# Minibinder design review: ribosomal-protein-S18p-alanine acetyltransferase-related protein

The target was a ribosomal-protein-S18p-alanine acetyltransferase-related protein from Bacteria candidate phyla, possibly a single domain of it.

Target sequence: MAEADQTLIIERLPEPPTWSDLEAFAALDREAFAADGLTAANLRLLALTGRLYVARLEGQVTGQAVVLGRLDGPGAFLLGLAVGQAWRGRQMGRRLLQFILADLARAGVPFLELTVDPANLPAVSLYEKEGFVRERLVPDLLGPGKARLIMRRSLS

Starting binder: MSSLSEEERRYFRELRRDLERLIYRIIPRRLREASSSSSSSSSSSRRSKDIRKLIKRANIYKLLIAQAIESGNYELAARIAQFFRS

Computed backbone of the complex, before any changes:
């Protein structure tokens, strides 16, 4: 069945973002990370130095991502990307990621880096289809027993 | 009440130490690189803005990591800090 998705808008939130957007953003982060998710207050601080992106379907925030700059050189990293559970399976994550890659390329950012659970094969496959390459597996990156795969996408 | 294992407590102590080392190594190196460049007034102004942005960014990450640790949100602290461990 064809999906009628005519009002999907993907954008970088302005500085300062509205509190309403920060709360909706945080709700999706909490859905993905539970009690360990970013709060609206955390996001307000991150907006001062990073990029907050949202996907909106008919005005409702349905997806979100945080991109931050590195301290040790040029380049950026994707802190998180989440699509609300009700909107998964609609390519929304891929579309959000494609927008981010284009936005960063226009800004002259040389690469985007991320980490992902190596057992999350659908996510790894998505990132590879979008041009990310596997750089390194790091044991215990997010804590004891929490290995992560580092992947990088060149933007130049 | 503490719910952290000894291994987890060690991990977060090391994380704080790694963050401090990275900041205290990276920011001075970036300042030295900026000051050793030959500059025009346009280039000098852009360098100053870049350095202020880097300092602001480092302080925001440090604040968020410290707040996450203080509130027991260790997963968030690790998520933000992962760039400092690779």
């Amino acid at each position: 069945m064809a999906e009628a998705d005519q009002t999907l808008i993907i954008e970088r939130l302005p500085e300062p973002p509205t509190w309403s957007d920060l709360e909706a953003f945080a709700a999706l982060d909490r859905e993905a990370f539970a009690a360990d998710g970013l709060t609206a207050a955390n996001l307000r601080l991150l907006a001062l130095t990073g990029r907050l992106y949202v996907a909106r379907l008919e005005g409702q925030v349905t997806g979100q991502a945080v991109v931050l700059g590195r301290l040790d050189g040029p380049g950026a990293f994707l802190l998180g990307l989440a699509v609300g559970q009700a909107w998964r399976g609609r390519q929304m994550g891929r579309r959000l990621l494609q927008f981010i890659l284009a936005d960063l390329a226009r800004a002259g950012v040389p690469f985007l880096e991320l980490t992902v659970d190596p057992a999350n094969l659908p996510a790894v496959s998505l990132y590879e289809k979008e041009g990310f390459v596997r750089e390194r597996l790091v044991p215990d990156l997010l804590g004891p027993g929490k290995a992560r795969l580092i992947m990088r996408r060149s933007l130049s | 009440m503490s719910s952290l294992s000894e291994e987890e407590r060690r991990y977060f102590r090391e994380l704080r130490r790694d963050l401090e080392r990275l900041i205290y190594r990276i920011i001075p190196r970036r300042l030295r690189e900026a000051s050793s460049s030959s500059s025009s007034s346009s280039s000098s102004s852009r360098r100053s803005k870049d350095i202020r942005k880097l300092i602001k960014r480092a302080n925001i990450y440090k604040l968020l990591i410290a707040q996450a640790i203080e509130s027991g949100n260790y997963e968030l602290a690790a998520r933000i800090a992962q760039f400092f461990r690779s």

All structures and binding effects here are model predictions, and experiments might show otherwise.

## Around target T49, L71 and D36

A first look at R57E with L76I predicted a large loss of binding against the starting design. On binder helix 2, R57 had hydrogen-bonded to target T49 and the backbone of R70. Glutamate kept the T49 bond but lost R70 and the packing against G69, while I76, on helix 3, traded target L38 for D36. Either replacement could have been responsible.

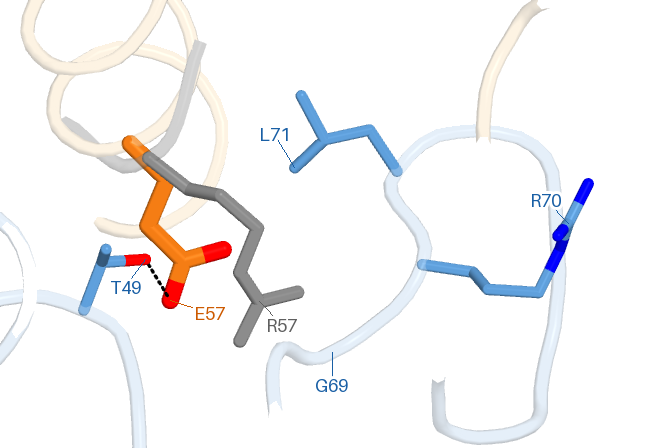
R57E beside target T49, G69, R70 and L71, with the old side chain gray, the new one orange and target residues blue. Throughout, dashed lines are the polar contacts of just the one model drawn; the description keeps to bonds found in a majority of the models.

Binding was examined for R57F alone, and the prediction fell far below the starting design. The model could not place this candidate reliably. Phenylalanine cannot make arginine's side-chain hydrogen bonds, which may explain the loss.

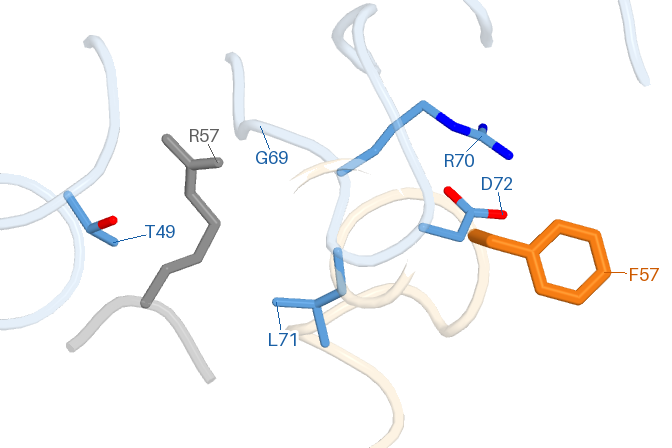
R57F laid onto the earlier pose, beside target T49, G69, R70, L71 and D72.

L63D with E75D was evaluated, and the predicted effect was favorable. Binder L63 on helix 2 had only grazed target L45, and aspartate made no lasting contact. On helix 3, D75 kept glutamate's salt bridge to target K146 and still lay near the like-charged D36. Binder Y61 gained packing against target L46, but the contacts did not clearly explain the improvement. This candidate became the current lead, carrying both replacements forward.

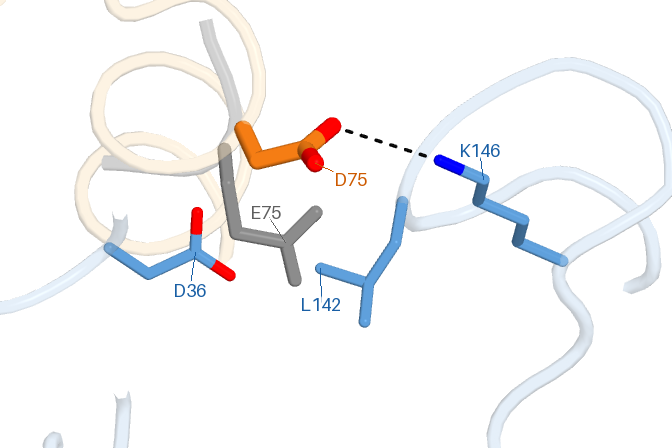
E75D beside target D36, L142 and K146.

Against the current lead, I26M with L54I was predicted to bind much more weakly, with no dependable pose. Binder I26 on helix 1 had lacked a stable contact, whereas L54 on helix 2 had rested against target L71. Isoleucine's branching near the backbone may have spoiled that fit, though neither replacement was tested alone.

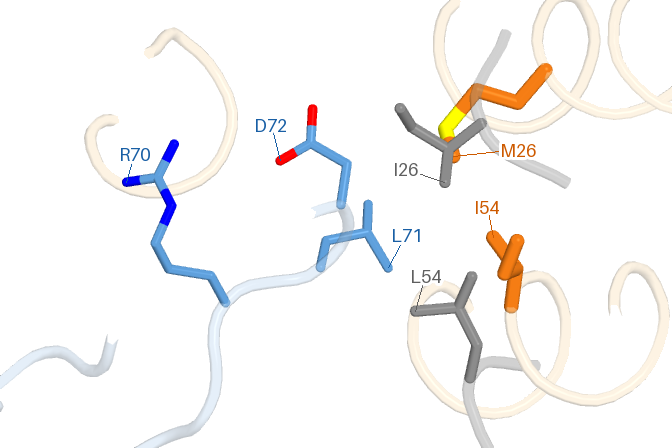
L54I and I26M near target R70, L71 and D72.

## The target's L141–P144 loop and D36–L38 loop

Y11E with Q67N left the binder's modelled hold much looser. On helix 1, Y11 had lain along target L141 through P144 and hydrogen-bonded to the L141 backbone, while glutamate hardly reached P144. Binder E7 and E8 also lost P144. Since binder Q67 had only brushed target N42 before asparagine withdrew from it, losing the ring was the likelier cause.

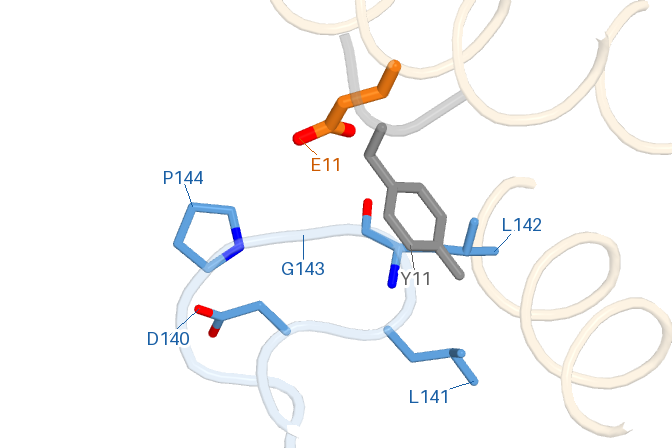
Y11E beside target D140 through P144.

With E7R, predicted binding stayed about level, and the current lead was kept. Both side chains packed against target P144 from helix 1, suggesting that charge mattered little there.

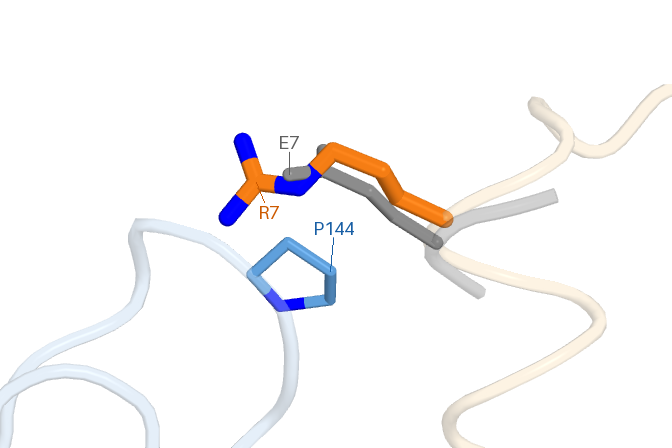
E7R beside target P144.

L76H seemed to hurt binding in the model. Histidine kept leucine's packing against target D36 and L38, and added hydrogen bonds to N42 and the D36 backbone. Those bonds may not have repaid the cost of burying a polar ring beside L38.

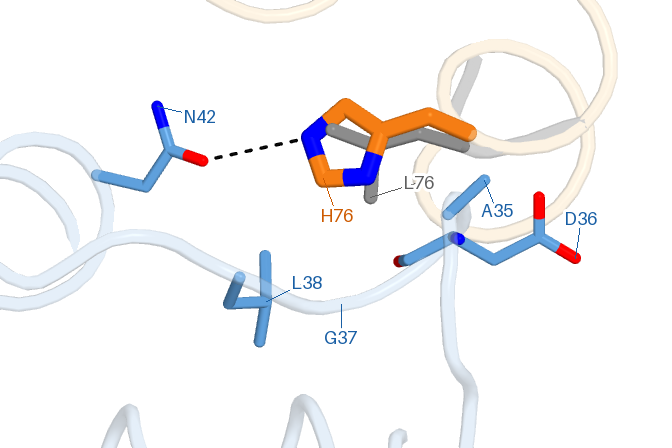
L76H beside target A35 through L38 and N42.

For Y11V, the computed result was a loss relative to the current lead. Valine touched only target L142, giving up the backbone hydrogen bond and the rest of the loop. The pose shifted, and binder E7 and E8 again left P144. Together with Y11E, this suggested that the loop needed tyrosine's reach, and that a small hydrophobic group was not enough.

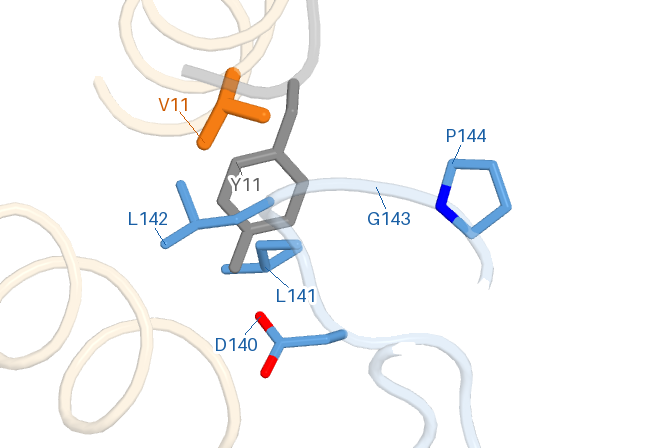
Y11V beside target D140 through P144.

The predicted verdict on E7F with L19I, both on helix 1, was unfavorable. F7 added target D140 to its P144 contact, while I19 lost leucine's faint touch on target L71. Binder Y11 gained a bond to the G143 backbone but stopped packing against L142 and P144. The new ring may have displaced it, although the pairing left this uncertain.

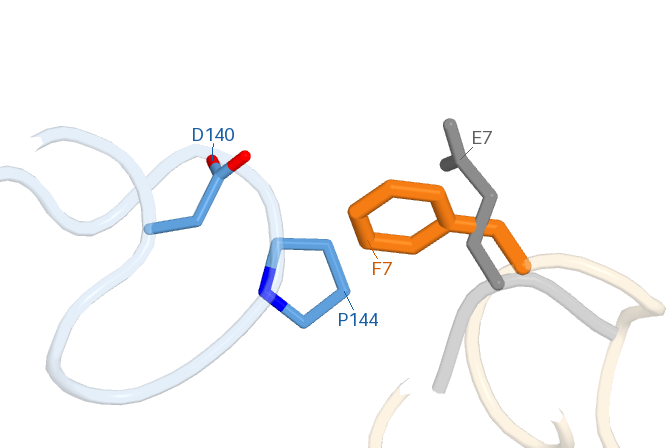
E7F beside target D140 and P144.

L22R with A78V was predicted to be weaker than the current lead. Arginine on helix 1 gave up leucine's packing against target L71. On helix 3, valine reached target L141 as well as L142, but binder E7 and E8 lost P144, and Y11 lost G143. Lost hydrophobic cover and crowding of the loop were both plausible causes.

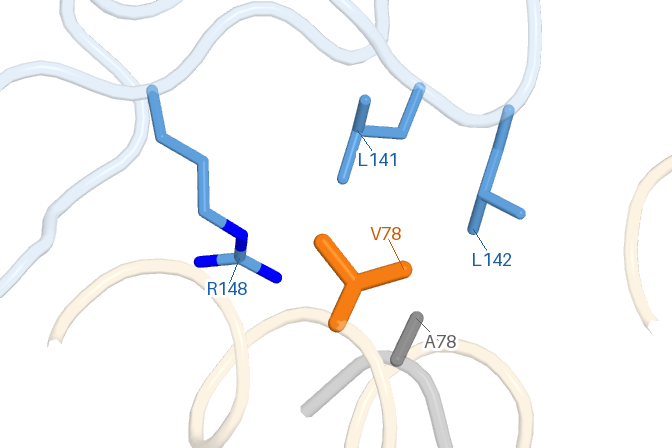
A78V beside target L141, L142 and R148.

## The target's L45–T49 helix and the D29 and F77 surfaces

Y61W loosened the predicted hold considerably. From helix 2, tyrosine had packed against target L46, T49, L68 and L71 and hydrogen-bonded to the G69 backbone. Tryptophan lost L46 and G69 and bonded to T49 instead, while binder R57 lost its own T49 bond. The larger ring probably disturbed a closely fitted polar network.

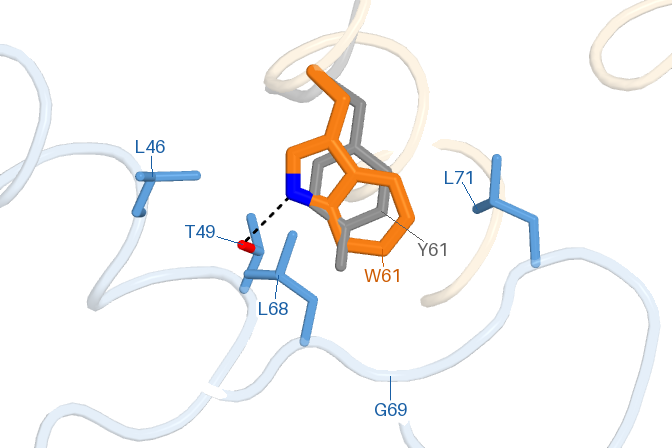
Y61W beside target L46, T49, L68, G69 and L71.

Modelled binding stayed put with K56A, and the replacement was not kept. This helix 2 lysine had only skimmed target L48, so alanine's lack of contact apparently cost little.

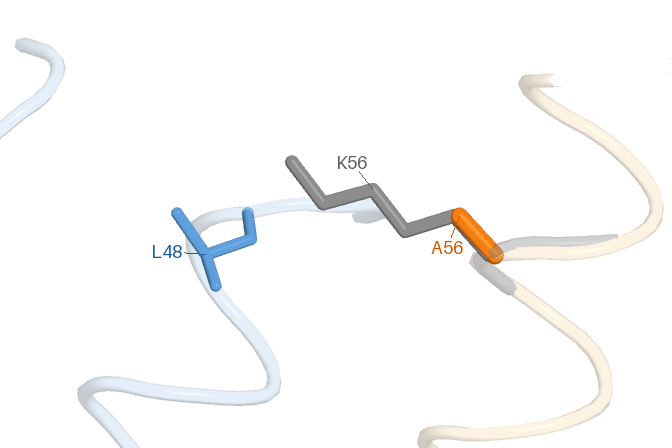
K56A beside target L48.

D63T with R79K appeared to reduce predicted binding. Binder T63 just grazed target L45. On helix 3, R79 had formed a salt bridge with target D29, packed against F33 and L38, and bonded to the D36 backbone. Lysine exchanged all of this for packing against the target's L79, and binder Q82 lost its bond to target T115. The cost could not be assigned to either replacement.

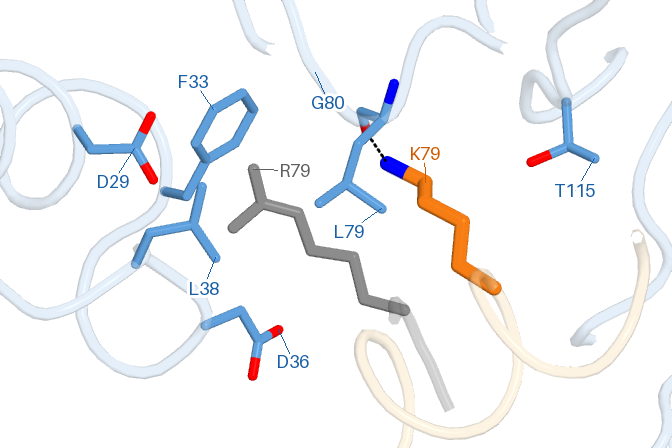
R79K beside target D29, F33, D36, L38, L79, G80 and T115.

For D75S with R79K, the prediction was rough parity, so the current lead stood. Serine lost the salt bridge to target K146 but also removed the like charge beside D36. Binder K79 again left D29 for target L79, now near the positive R148, while binder Q67 gained contacts with target A41 and N42. Neither salt bridge therefore looked indispensable, although gains and losses may have offset each other.

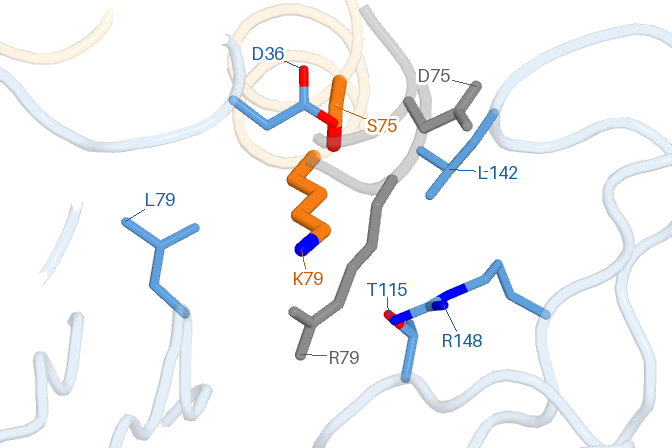
R79K and D75S with the old binder laid onto the new pose, beside target D36, L79, T115, L142 and R148.

I60R was judged strongly unfavorable in the predictions, and no reliable complex emerged. Isoleucine on helix 2 had nestled against target L45, L48 and T49. That largely hydrophobic patch was probably a poor home for a long, charged side chain.

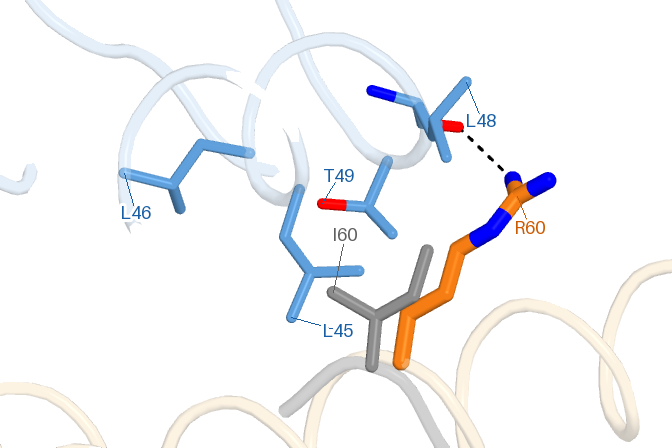
I60R beside target L45, L46, L48 and T49.

R57L with D75Y was computed to be far weaker than the current lead, without a trustworthy pose. Leucine could not supply arginine's side-chain hydrogen bonds, and tyrosine removed the charge paired with target K146. Because R57F alone had been similarly damaging, position 57 was the stronger suspect.

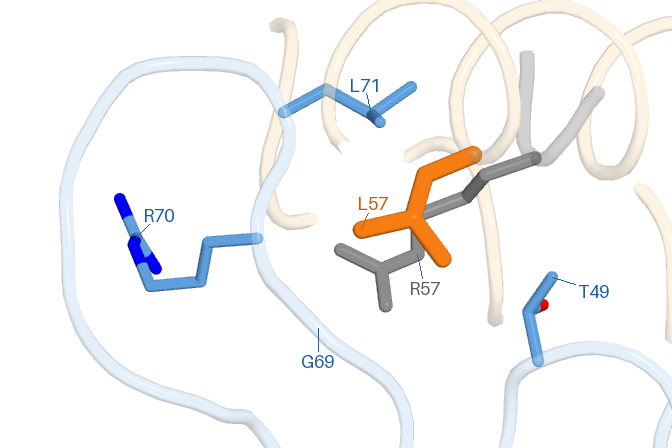
R57L beside target T49, G69, R70 and L71.

F83V tightened the modelled hold and became the current lead. On helix 3, phenylalanine had packed against target L71 and F77, whereas valine kept F77 and contacted L68 instead of L71. The smaller side chain may have seated more easily on these strand residues.

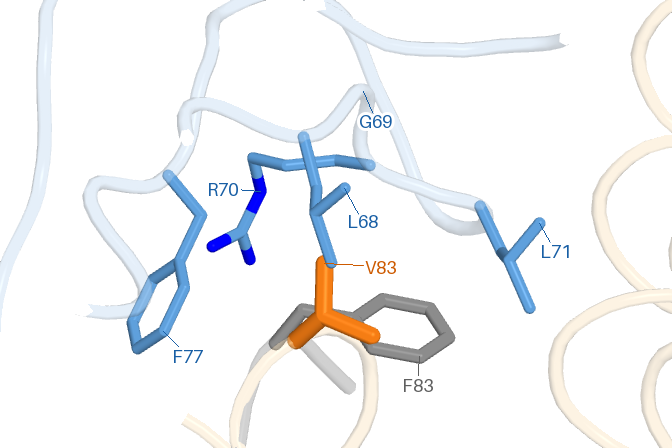
F83V beside target L68 through L71 and F77.

## What this target wants from a binder

The best design carried L63D, E75D and F83V. It was predicted to bind better than the start, with a confidently modelled interface.

Final binder: MSSLSEEERRYFRELRRDLERLIYRIIPRRLREASSSSSSSSSSSRRSKDIRKLIKRANIYKDLIAQAIESGNYDLAARIAQVFRS

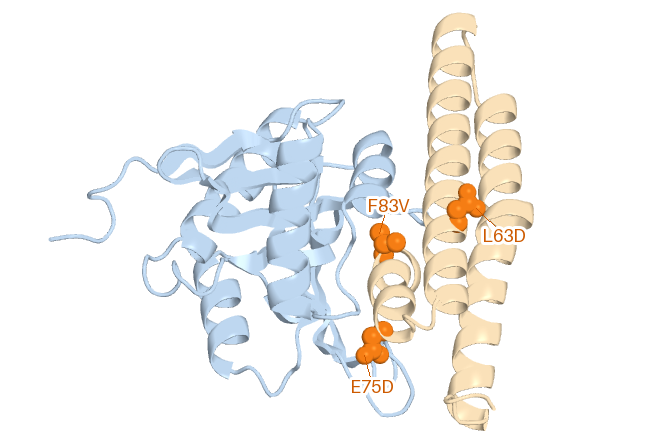
The final complex, with the target pale blue, the binder pale orange and side chains that differ from the start as orange spheres.

The predictions favored keeping the binder's helix 2 core: arginine at 57 for target T49 and the R70 backbone, isoleucine at 60 for the L45–T49 patch, and tyrosine at 61 for the G69 backbone and nearby leucines. They also favored tyrosine at 11 along the L141–P144 loop, leucine at 76 against L38, and valine over phenylalanine at 83 against L68 and F77.

Binder L22 and L54 covered target L71 and looked worth keeping, though they were changed only in pairs. Binder L64, Q82 and F84 also lay in the interface but were never varied. Aspartates at 63 and 75 were favored together, with neither one's share established. Position 7 tolerated arginine, position 56 tolerated alanine, and serine at 75 was tolerated together with lysine at 79.

The predictions argued against replacing R57, shrinking Y11, enlarging Y61, or putting arginine at 60 or histidine at 76. Extra hydrogen bonds or packing at one residue did not by themselves mean better predicted binding.